Target, the uroporphyrinogen III synthase domain-containing protein (tetrapyrrole biosynthesis) from Rhodobacterales, possibly as a single domain: MCMKDVVFIGDHRQAALFHEAGIASYAPPVGHLAERVLAERSRCRVLAMTERTLRALPADLARELRASRWPRLEVLPEIETGGACAMLLQSLLPNGKNTRSASA

Starting design, an 81-residue minibinder: GDEQIRRLLRMIIRAIRQKARERGDAGSPARRIRIIIVDMIEVIDELRNLIRRGRLSRRTRRILERLIRELRRQIRRFFRQ

Modelled complex:
């Protein structure tokens, strides 16, 4: 039995971000979304997705996921293309002091 | 070394928490934690972009790689709860 700690399911961009964060991630086409969720829910402890992905699932499946204790469903906020987060990070790097970003 | 990395991590987490407070003032504490997690994932993406550009000294690159590992640890801790 290969049990994953957490699996993220979403669109291509979201899955790539979670993959870079070290999380097993899948970006199925919309027509195969439910199939992928059903396959992964027996293989992980935590199933993560955004509200948009959850709403794209059949209502019965979404209800089952919300009630599930194993896996636990983690519904995450939409991932924003964060200019503010990038700018904040740039103000902190690479010197670790409060210097302004050199590459503005 | 290790102390510089820990200081950077605390500064980044504090900044992320402040940003999440501004975005999630009307939301629950549980929603705020999830915003923090998503923001950490975005920070990892930005750090990897900086490393990929190849303009960093070897020392700076090692610092950022350690920071990424620490951020990943925080994210995994959240999901394990």
């Amino acid at each position: 039995m290969c049990m994953k700690d957490v699996v993220f399911i979403g669109d291509h961009r979201q899955a790539a971000l979670f993959h870079e964060a070290g999380i097993a991630s899948y970006a199925p086409p919309v027509g195969h979304l439910a199939e992928r969720v059903l396959a992964e829910r027996s293989r992980c402890r935590v199933l993560a997705m955004t509200e948009r992905t959850l709403r794209a699932l059949p209502a019965d499946l979404a209800r089952e996921l919300r009630a599930s204790r194993w896996p636990r469903l983690e519904v995450l906020p939409e991932i924003e293309t964060g200019g503010a987060c990038a700018m904040l990070l740039q103000s902190l790097l690479p010197n670790g002091k409060n210097t302004r970003s050199a590459s503005a | 070394g290790d102390e510089q990395i820990r200081r950077l991590l605390r500064m980044i987490i504090r900044a992320i928490r402040q940003k999440a407070r501004e975005r999630g003032d009307a939301g629950s504490p549980a929603r705020r934690i999830r915003i923090i997690i998503v923001d950490m994932i975005e920070v990892i993406d930005e750090l990897r972009n900086l490393i990929r550009r190849g303009r960093l000294s070897r020392r700076t690159r090692r610092i950022l790689e350690r920071l990424i590992r620490e951020l990943r640890r925080q994210i995994r801790r959240f999901f394990r709860q």

The site was largely hydrophobic. On the target it comprised a helix bearing Leu17, Phe18, Glu20 and Ala21, strands bearing Val6, Glu74 and Leu76, a loop through Pro77 and Ile79, and a second helix bearing Cys85, Leu88, Leu89 and Leu92. All three binder helices touched it, the middle one most extensively. Nothing was measured in a laboratory: every structure and every effect on binding came from computational prediction.

Each candidate was made from the best design so far, the incumbent, and compared with it. Changes always refer to binder residues.

## Candidate 1

Ala15Tyr altered a first-helix residue resting on target Leu88, and Arg34Met a middle-helix residue that formed a salt bridge with target Glu74 and lay against Leu76 and Pro77. The pair was predicted to weaken binding greatly and was discarded. Tyr15 still met Leu88 and Met34 touched Glu74 and Leu76, but the salt bridge was gone, and binder Phe78 and Phe79 lost Glu74. Either the missing charge or crowding at position 15 could have been responsible.

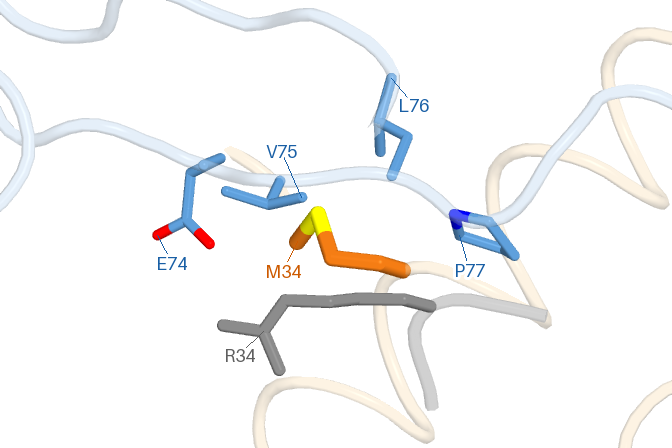
Arg34Met beside target Glu74, Leu76 and Pro77, with the old side chain gray, the new one orange and target residues blue. In every panel, a dashed line is a polar contact in that particular model; the text goes by what most predictions agree on, which may be fewer bonds.

## Candidate 2

Leu47Thr shortened a middle-helix side chain that leaned on target Leu89. Predicted binding stayed about the same, and the starting design remained the incumbent. Thr47 only grazed Leu89, suggesting that this contact was dispensable.

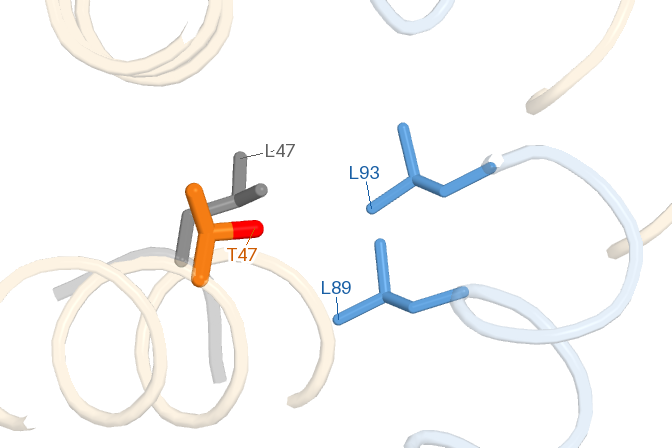
Leu47Thr near target Leu89 and Leu93.

## Candidate 3

Thr60Leu and Leu64Tyr both lay in the third helix, where Thr60 had no lasting target contact and Leu64 just brushed target Leu93. Together they were predicted to strengthen binding, and this candidate became the incumbent. Leu60 reached target Pro94, while Tyr64 packed against Leu93 and hydrogen-bonded to the Pro94 backbone. The larger side chains probably extended the interface onto this loop, although their shares could not be separated here.

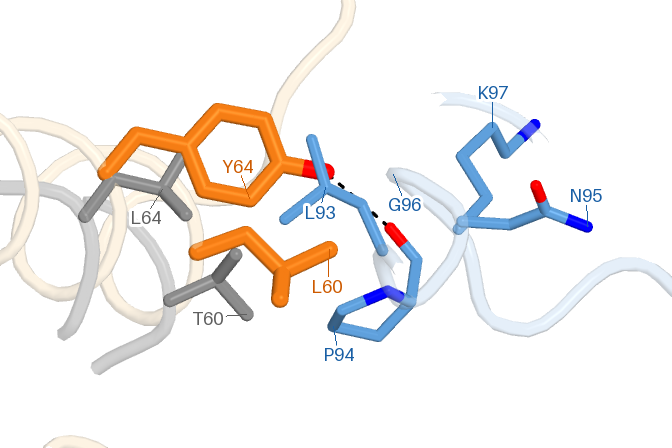
Thr60Leu and Leu64Tyr beside target Leu93, Pro94 and Asn95.

## Candidate 4

Ala15Asp replaced the methyl group against target Leu88, and Arg48Pro removed a middle-helix salt bridge and packing contact with target Glu20. A severe weakening of binding was predicted, and neither change was kept. The binder could not be placed with confidence, so its contacts were unknown. A carboxylate against leucine and a proline within a helix were both plausible liabilities.

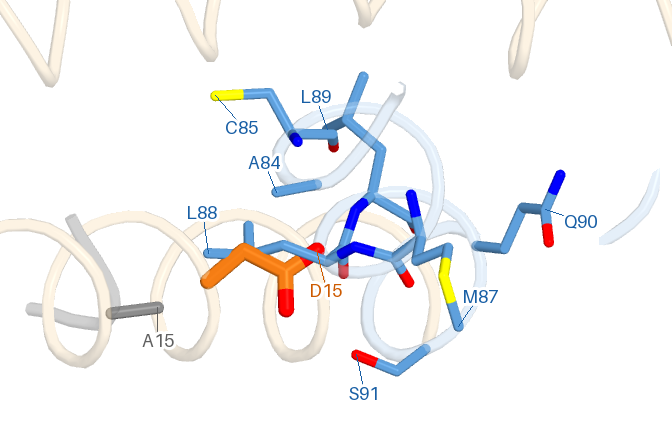
Ala15Asp near target Leu88, with the variant overlaid on the earlier design's pose.

## Candidate 5

Arg72Ile changed a third-helix residue that hydrogen-bonded to the backbone of target Glu20 and lay against Ala21. It was predicted to weaken binding and was dropped. Ile72 kept the Ala21 contact, but its side chain could not donate a hydrogen bond. Binder Arg48 bonded to the Glu20 backbone instead, apparently without making up the loss.

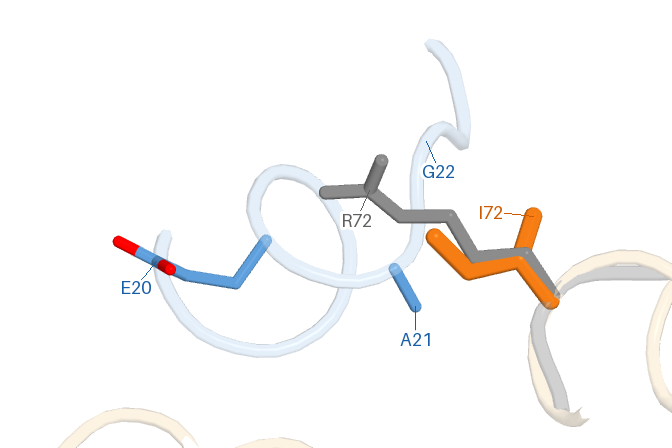
Arg72Ile beside target Glu20 and Ala21.

## Candidate 6

Glu42Gly removed a middle-helix side chain from a position that touched target Ile79 and Cys85 and hydrogen-bonded to the Glu80 backbone. The change was predicted to strengthen binding and was carried forward into a new incumbent. Gly42 itself made little contact, but binder Ile41 gained target Ala21 and Ile79, and binder Glu46 gained Cys85, while a few other contacts lapsed. Clearing a charged group from this mostly nonpolar patch may have let the helix settle better, despite glycine's usual cost to helix stability.

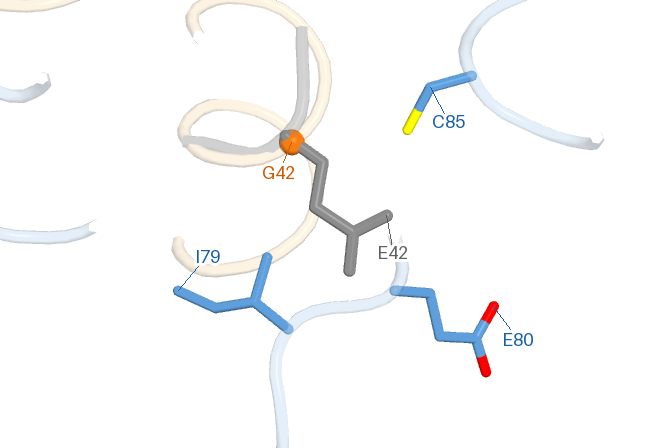
Glu42Gly near target Ile79, Glu80 and Cys85.

## Candidate 7

Val43Ser altered a middle-helix contact with target Leu89, and Arg72Gln the residue engaging target Ala21 and the Glu20 backbone. Binding was predicted to weaken sharply, so the incumbent stood. Gln72 preserved both interactions, whereas Ser43 touched Cys85 in place of Leu89. This pointed toward the serine without isolating it.

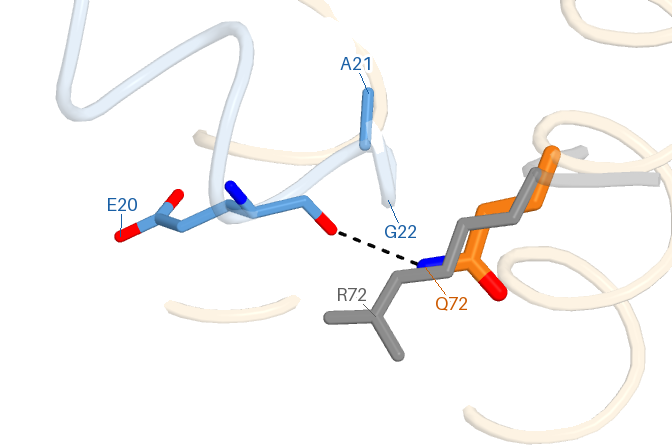
Arg72Gln beside target Glu20 and Ala21.

## Candidate 8

Arg34Phe replaced the salt-bridge partner of target Glu74. Phe79Tyr added a hydroxyl to a third-helix ring lodged among target Val6, Ile23, Val46, Glu74 and Leu76. The combination was predicted to weaken binding substantially and was rejected. Phe34 now occupied much of that surface, while Tyr79 retained only Val6 and Ile23 and lost the backbone hydrogen bonds to target Arg45 and Arg72. The rings may have competed for one pocket, though the lost salt bridge or the added hydroxyl could also have mattered.

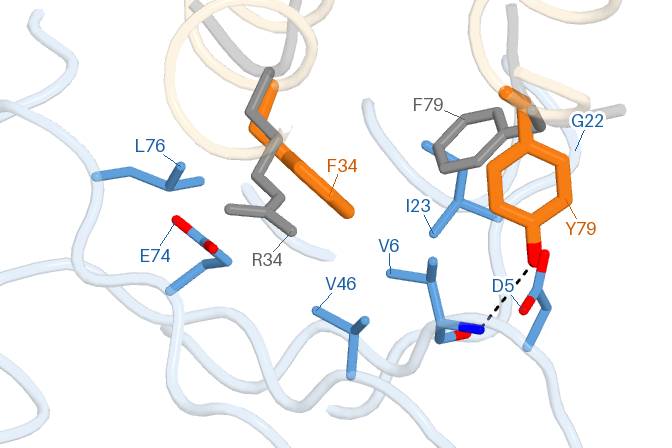
Arg34Phe and Phe79Tyr near target Val6, Ile23, Val46, Glu74 and Leu76, with the old binder overlaid on the new pose.

## Candidate 9

Val43Ser was next made alone, at the valine that rested on target Leu89. It was predicted to weaken binding greatly and was not retained. Ser43 again met Cys85 instead, and binder Glu46 lost both Cys85 and Leu89. A small polar group probably covered this hydrophobic surface poorly, which would be enough to account for candidate 7.

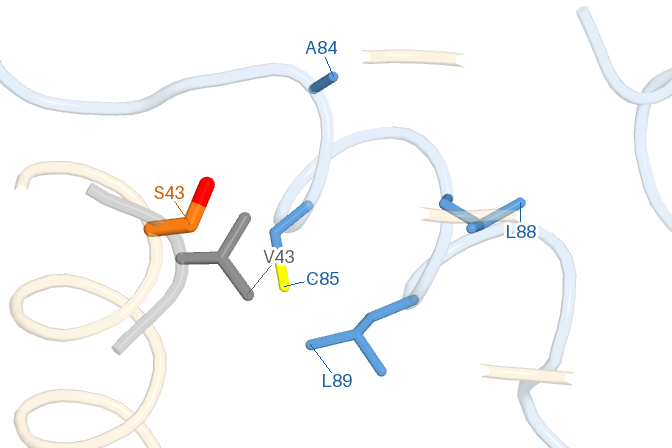
Val43Ser near target Cys85, Leu88 and Leu89.

## Candidate 10

Glu46Tyr changed a middle-helix residue lying across target Cys85, Ala86 and Leu89. No appreciable change in binding was predicted, and Glu46 stayed. Tyr46 kept Ala86 and Leu89, while binder Ile12 gained Leu89 and binder Leu47 lost it. The ring seemed to redistribute packing without adding to it.

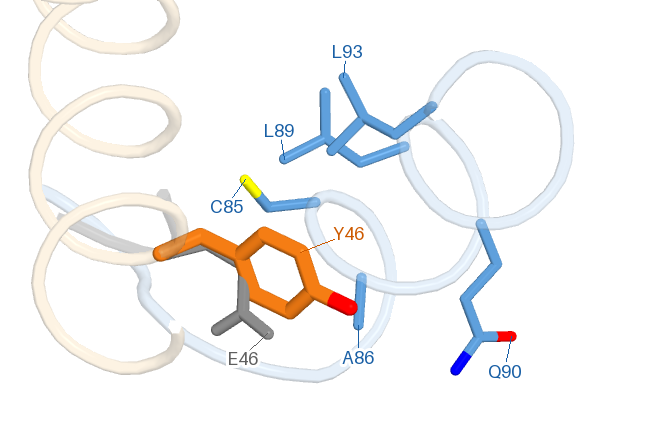
Glu46Tyr beside target Cys85, Ala86 and Leu89.

## Candidate 11

Arg32Val affected a middle-helix position with no persistent target contact. Binding was predicted to be essentially unchanged, and the incumbent was retained. Val32 likewise stayed clear of the target, as expected for a position outside the interface.

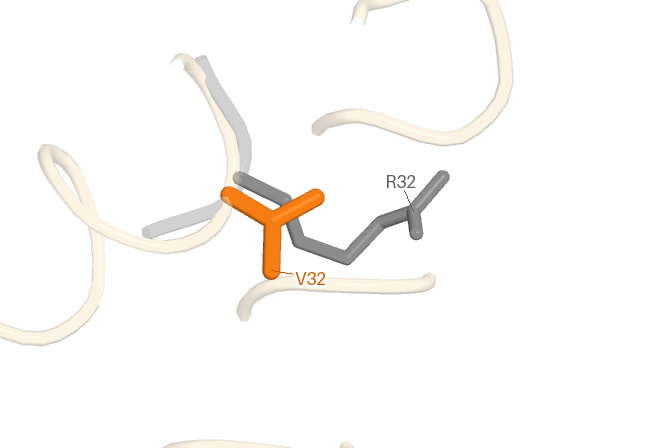
Arg32Val, with no target residue close enough to be drawn.

## Candidate 12

Ile75Phe enlarged a third-helix residue that only skimmed target Ala21 and Ile23. The change was predicted to weaken binding drastically and was discarded. No reliable binding geometry emerged, leaving the cause uncertain. The ring may have been too large for the gap, or may have disturbed the binder's own helix packing.

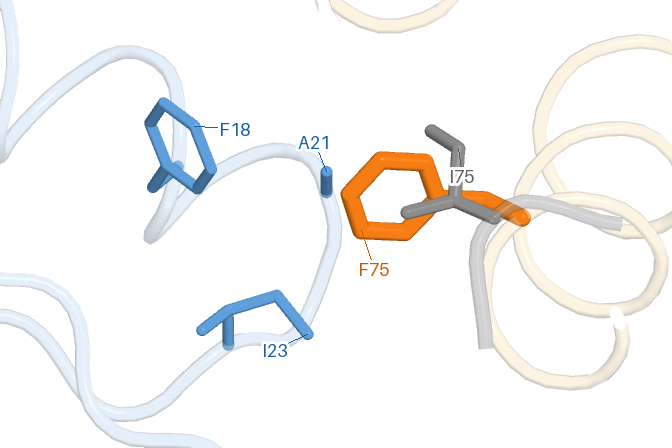
Ile75Phe near target Phe18, Ala21 and Ile23.

## Candidate 13

Ile16Ala trimmed a first-helix residue in marginal contact with target Leu88, and Ile44Trp enlarged a middle-helix residue set against target Ala21. Much weaker binding was predicted, and both were dropped. The model found no trustworthy placement for the binder. Tryptophan could have clashed with the target helix, or alanine could have left a cavity in the binder.

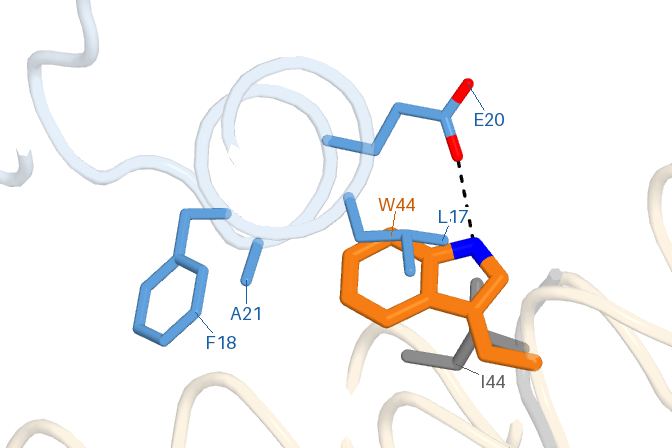
Ile44Trp near target Leu17, Phe18, Glu20 and Ala21.

## Candidate 14

Asp45Tyr replaced a middle-helix residue that touched target Leu17 and sat near the similarly charged Glu20. It left predicted binding about level and was not adopted. Tyr45 kept Leu17, reached Thr81 and removed that repulsion, although binder Arg34 now lay close to the positive target Arg72. The contacts did not clearly explain why no gain followed.

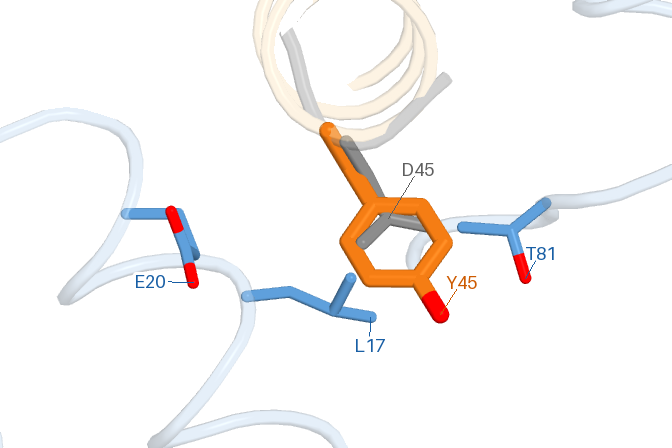
Asp45Tyr beside target Leu17, Glu20 and Thr81.

## Candidate 15

Met11Glu and Arg23Leu altered the first helix, where Met11 lay on target Leu92 and Arg23 no longer had a stable target contact. They were predicted to weaken binding, leaving the incumbent in place. Glu11 still touched Leu92, Leu23 found no partner, and binder Phe79 lost target Leu76. Placing a charge against leucine was the likelier cause, but neither change was tested alone.

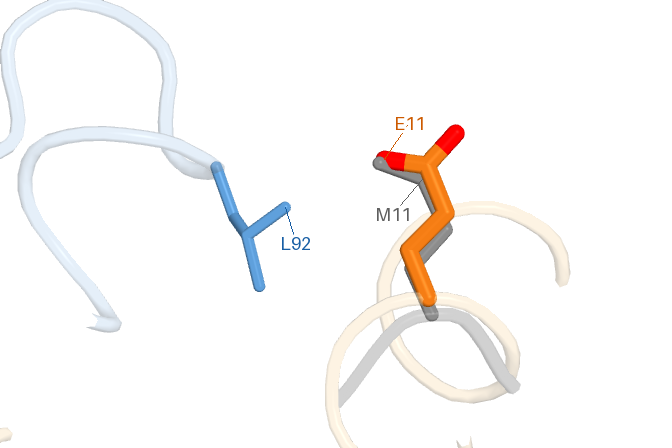
Met11Glu beside target Leu92.

## Candidate 16

Arg34Lys exchanged one positive side chain for another at the residue contacting target Glu74 and Leu76. Predicted binding was comparable, and arginine was kept. Lys34 preserved the salt bridge, packed against Leu76 and Pro77, and hydrogen-bonded to the Val75 backbone. This was consistent with a preference for positive charge, though the uncharged replacements had each come with a second change.

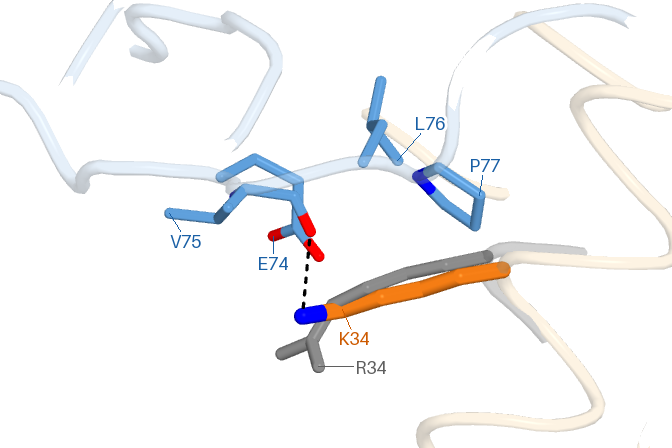
Arg34Lys beside target Glu74, Val75, Leu76 and Pro77.

## Candidate 17

Leu8Val shortened a first-helix side chain resting on target Leu93 and Pro94. The prediction showed little effect on binding, and the incumbent stood. Val8 made only glancing contact with Leu92, Leu93 and Pro94, so close packing here appeared optional.

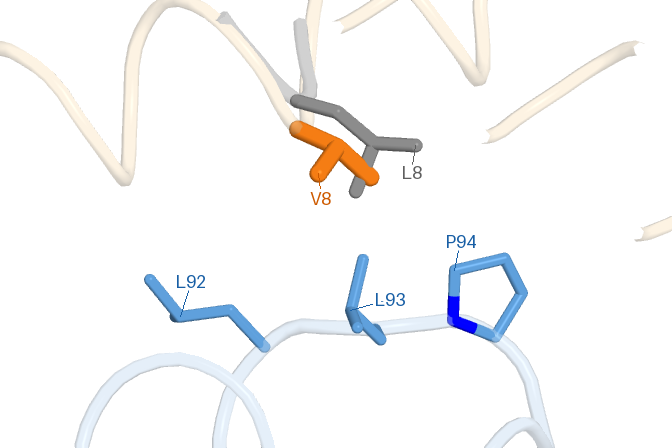
Leu8Val near target Leu92, Leu93 and Pro94.

## Candidate 18

Leu60Thr restored the starting residue where leucine now touched target Asn95. Binding was predicted to remain much the same, and Leu60 was retained. Thr60 had no sustained target contact. This suggested that Tyr64 had supplied most of the gain in candidate 3, although the reversal was tested only with Gly42 present.

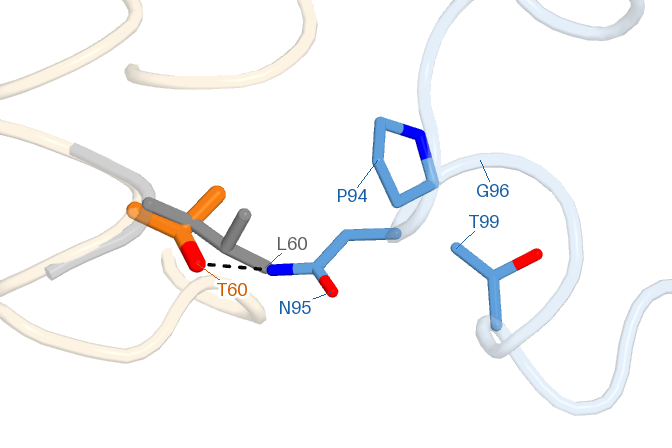
Leu60Thr near target Pro94 and Asn95.

## Candidate 19

Glu46Val changed the residue spanning target Cys85, Ala86 and Leu89, and Arg52Phe a middle-helix residue that scarcely reached target Glu20. The pair was predicted neither to strengthen nor to weaken binding noticeably, and was not carried forward. Val46 kept all three contacts, while Phe52 had no steady partner. As with tyrosine, position 46 appeared able to pack without a charge.

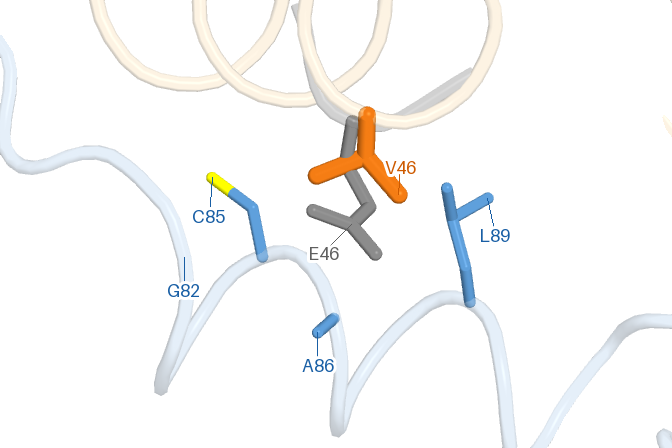
Glu46Val beside target Cys85, Ala86 and Leu89.

## Final design and the target's preferences

The best design overall was candidate 6, which carried Glu42Gly, Thr60Leu and Leu64Tyr. It had a confidently modelled interface and was predicted to bind more strongly than the starting design.

Final sequence: GDEQIRRLLRMIIRAIRQKARERGDAGSPARRIRIIIVDMIGVIDELRNLIRRGRLSRRLRRIYERLIRELRRQIRRFFRQ

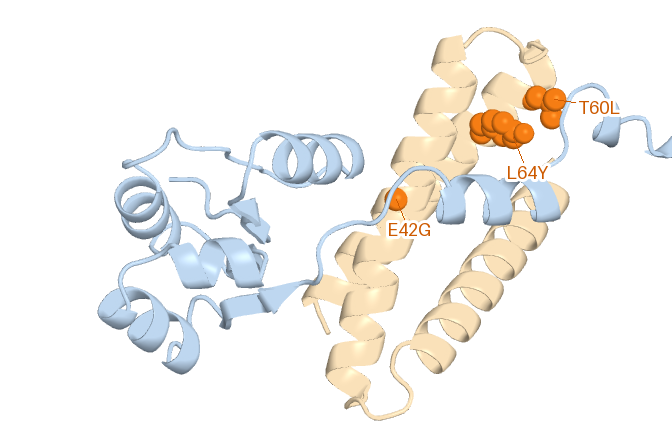
The final complex, with the target pale blue, the binder pale orange and side chains differing from the start as orange spheres.

The predictions favored a hydrophobic interface with a few specific polar contacts. The clearest single-change evidence supported a nonpolar side chain such as Val43 against target Leu89, glycine over glutamate at binder position 42, isoleucine over phenylalanine at 75, and a hydrogen-bond donor such as Arg72 facing the target Glu20 backbone. Tyr64 against target Leu93 was the probable source of the gain along that edge.

Paired changes gave less certain support to arginine or lysine at binder position 34 opposite target Glu74, Phe79 in the pocket around target Val6 and Ile23, and nonpolar Met11, Ala15 and Ile44 against target Leu92, Leu88 and Ala21, respectively. Binder Ile41, never varied, covered target Leu17, Phe18, Ala21 and Ile79. Binder positions 8, 32, 45, 46, 47, 52 and 60 tolerated the substitutions tried.

The predictions disfavored serine at binder position 43 and a large ring at 75. More tentatively, they argued against bulky rings at 15 and 44, acidic groups against the target's leucines at 11 and 15, and proline within the middle helix.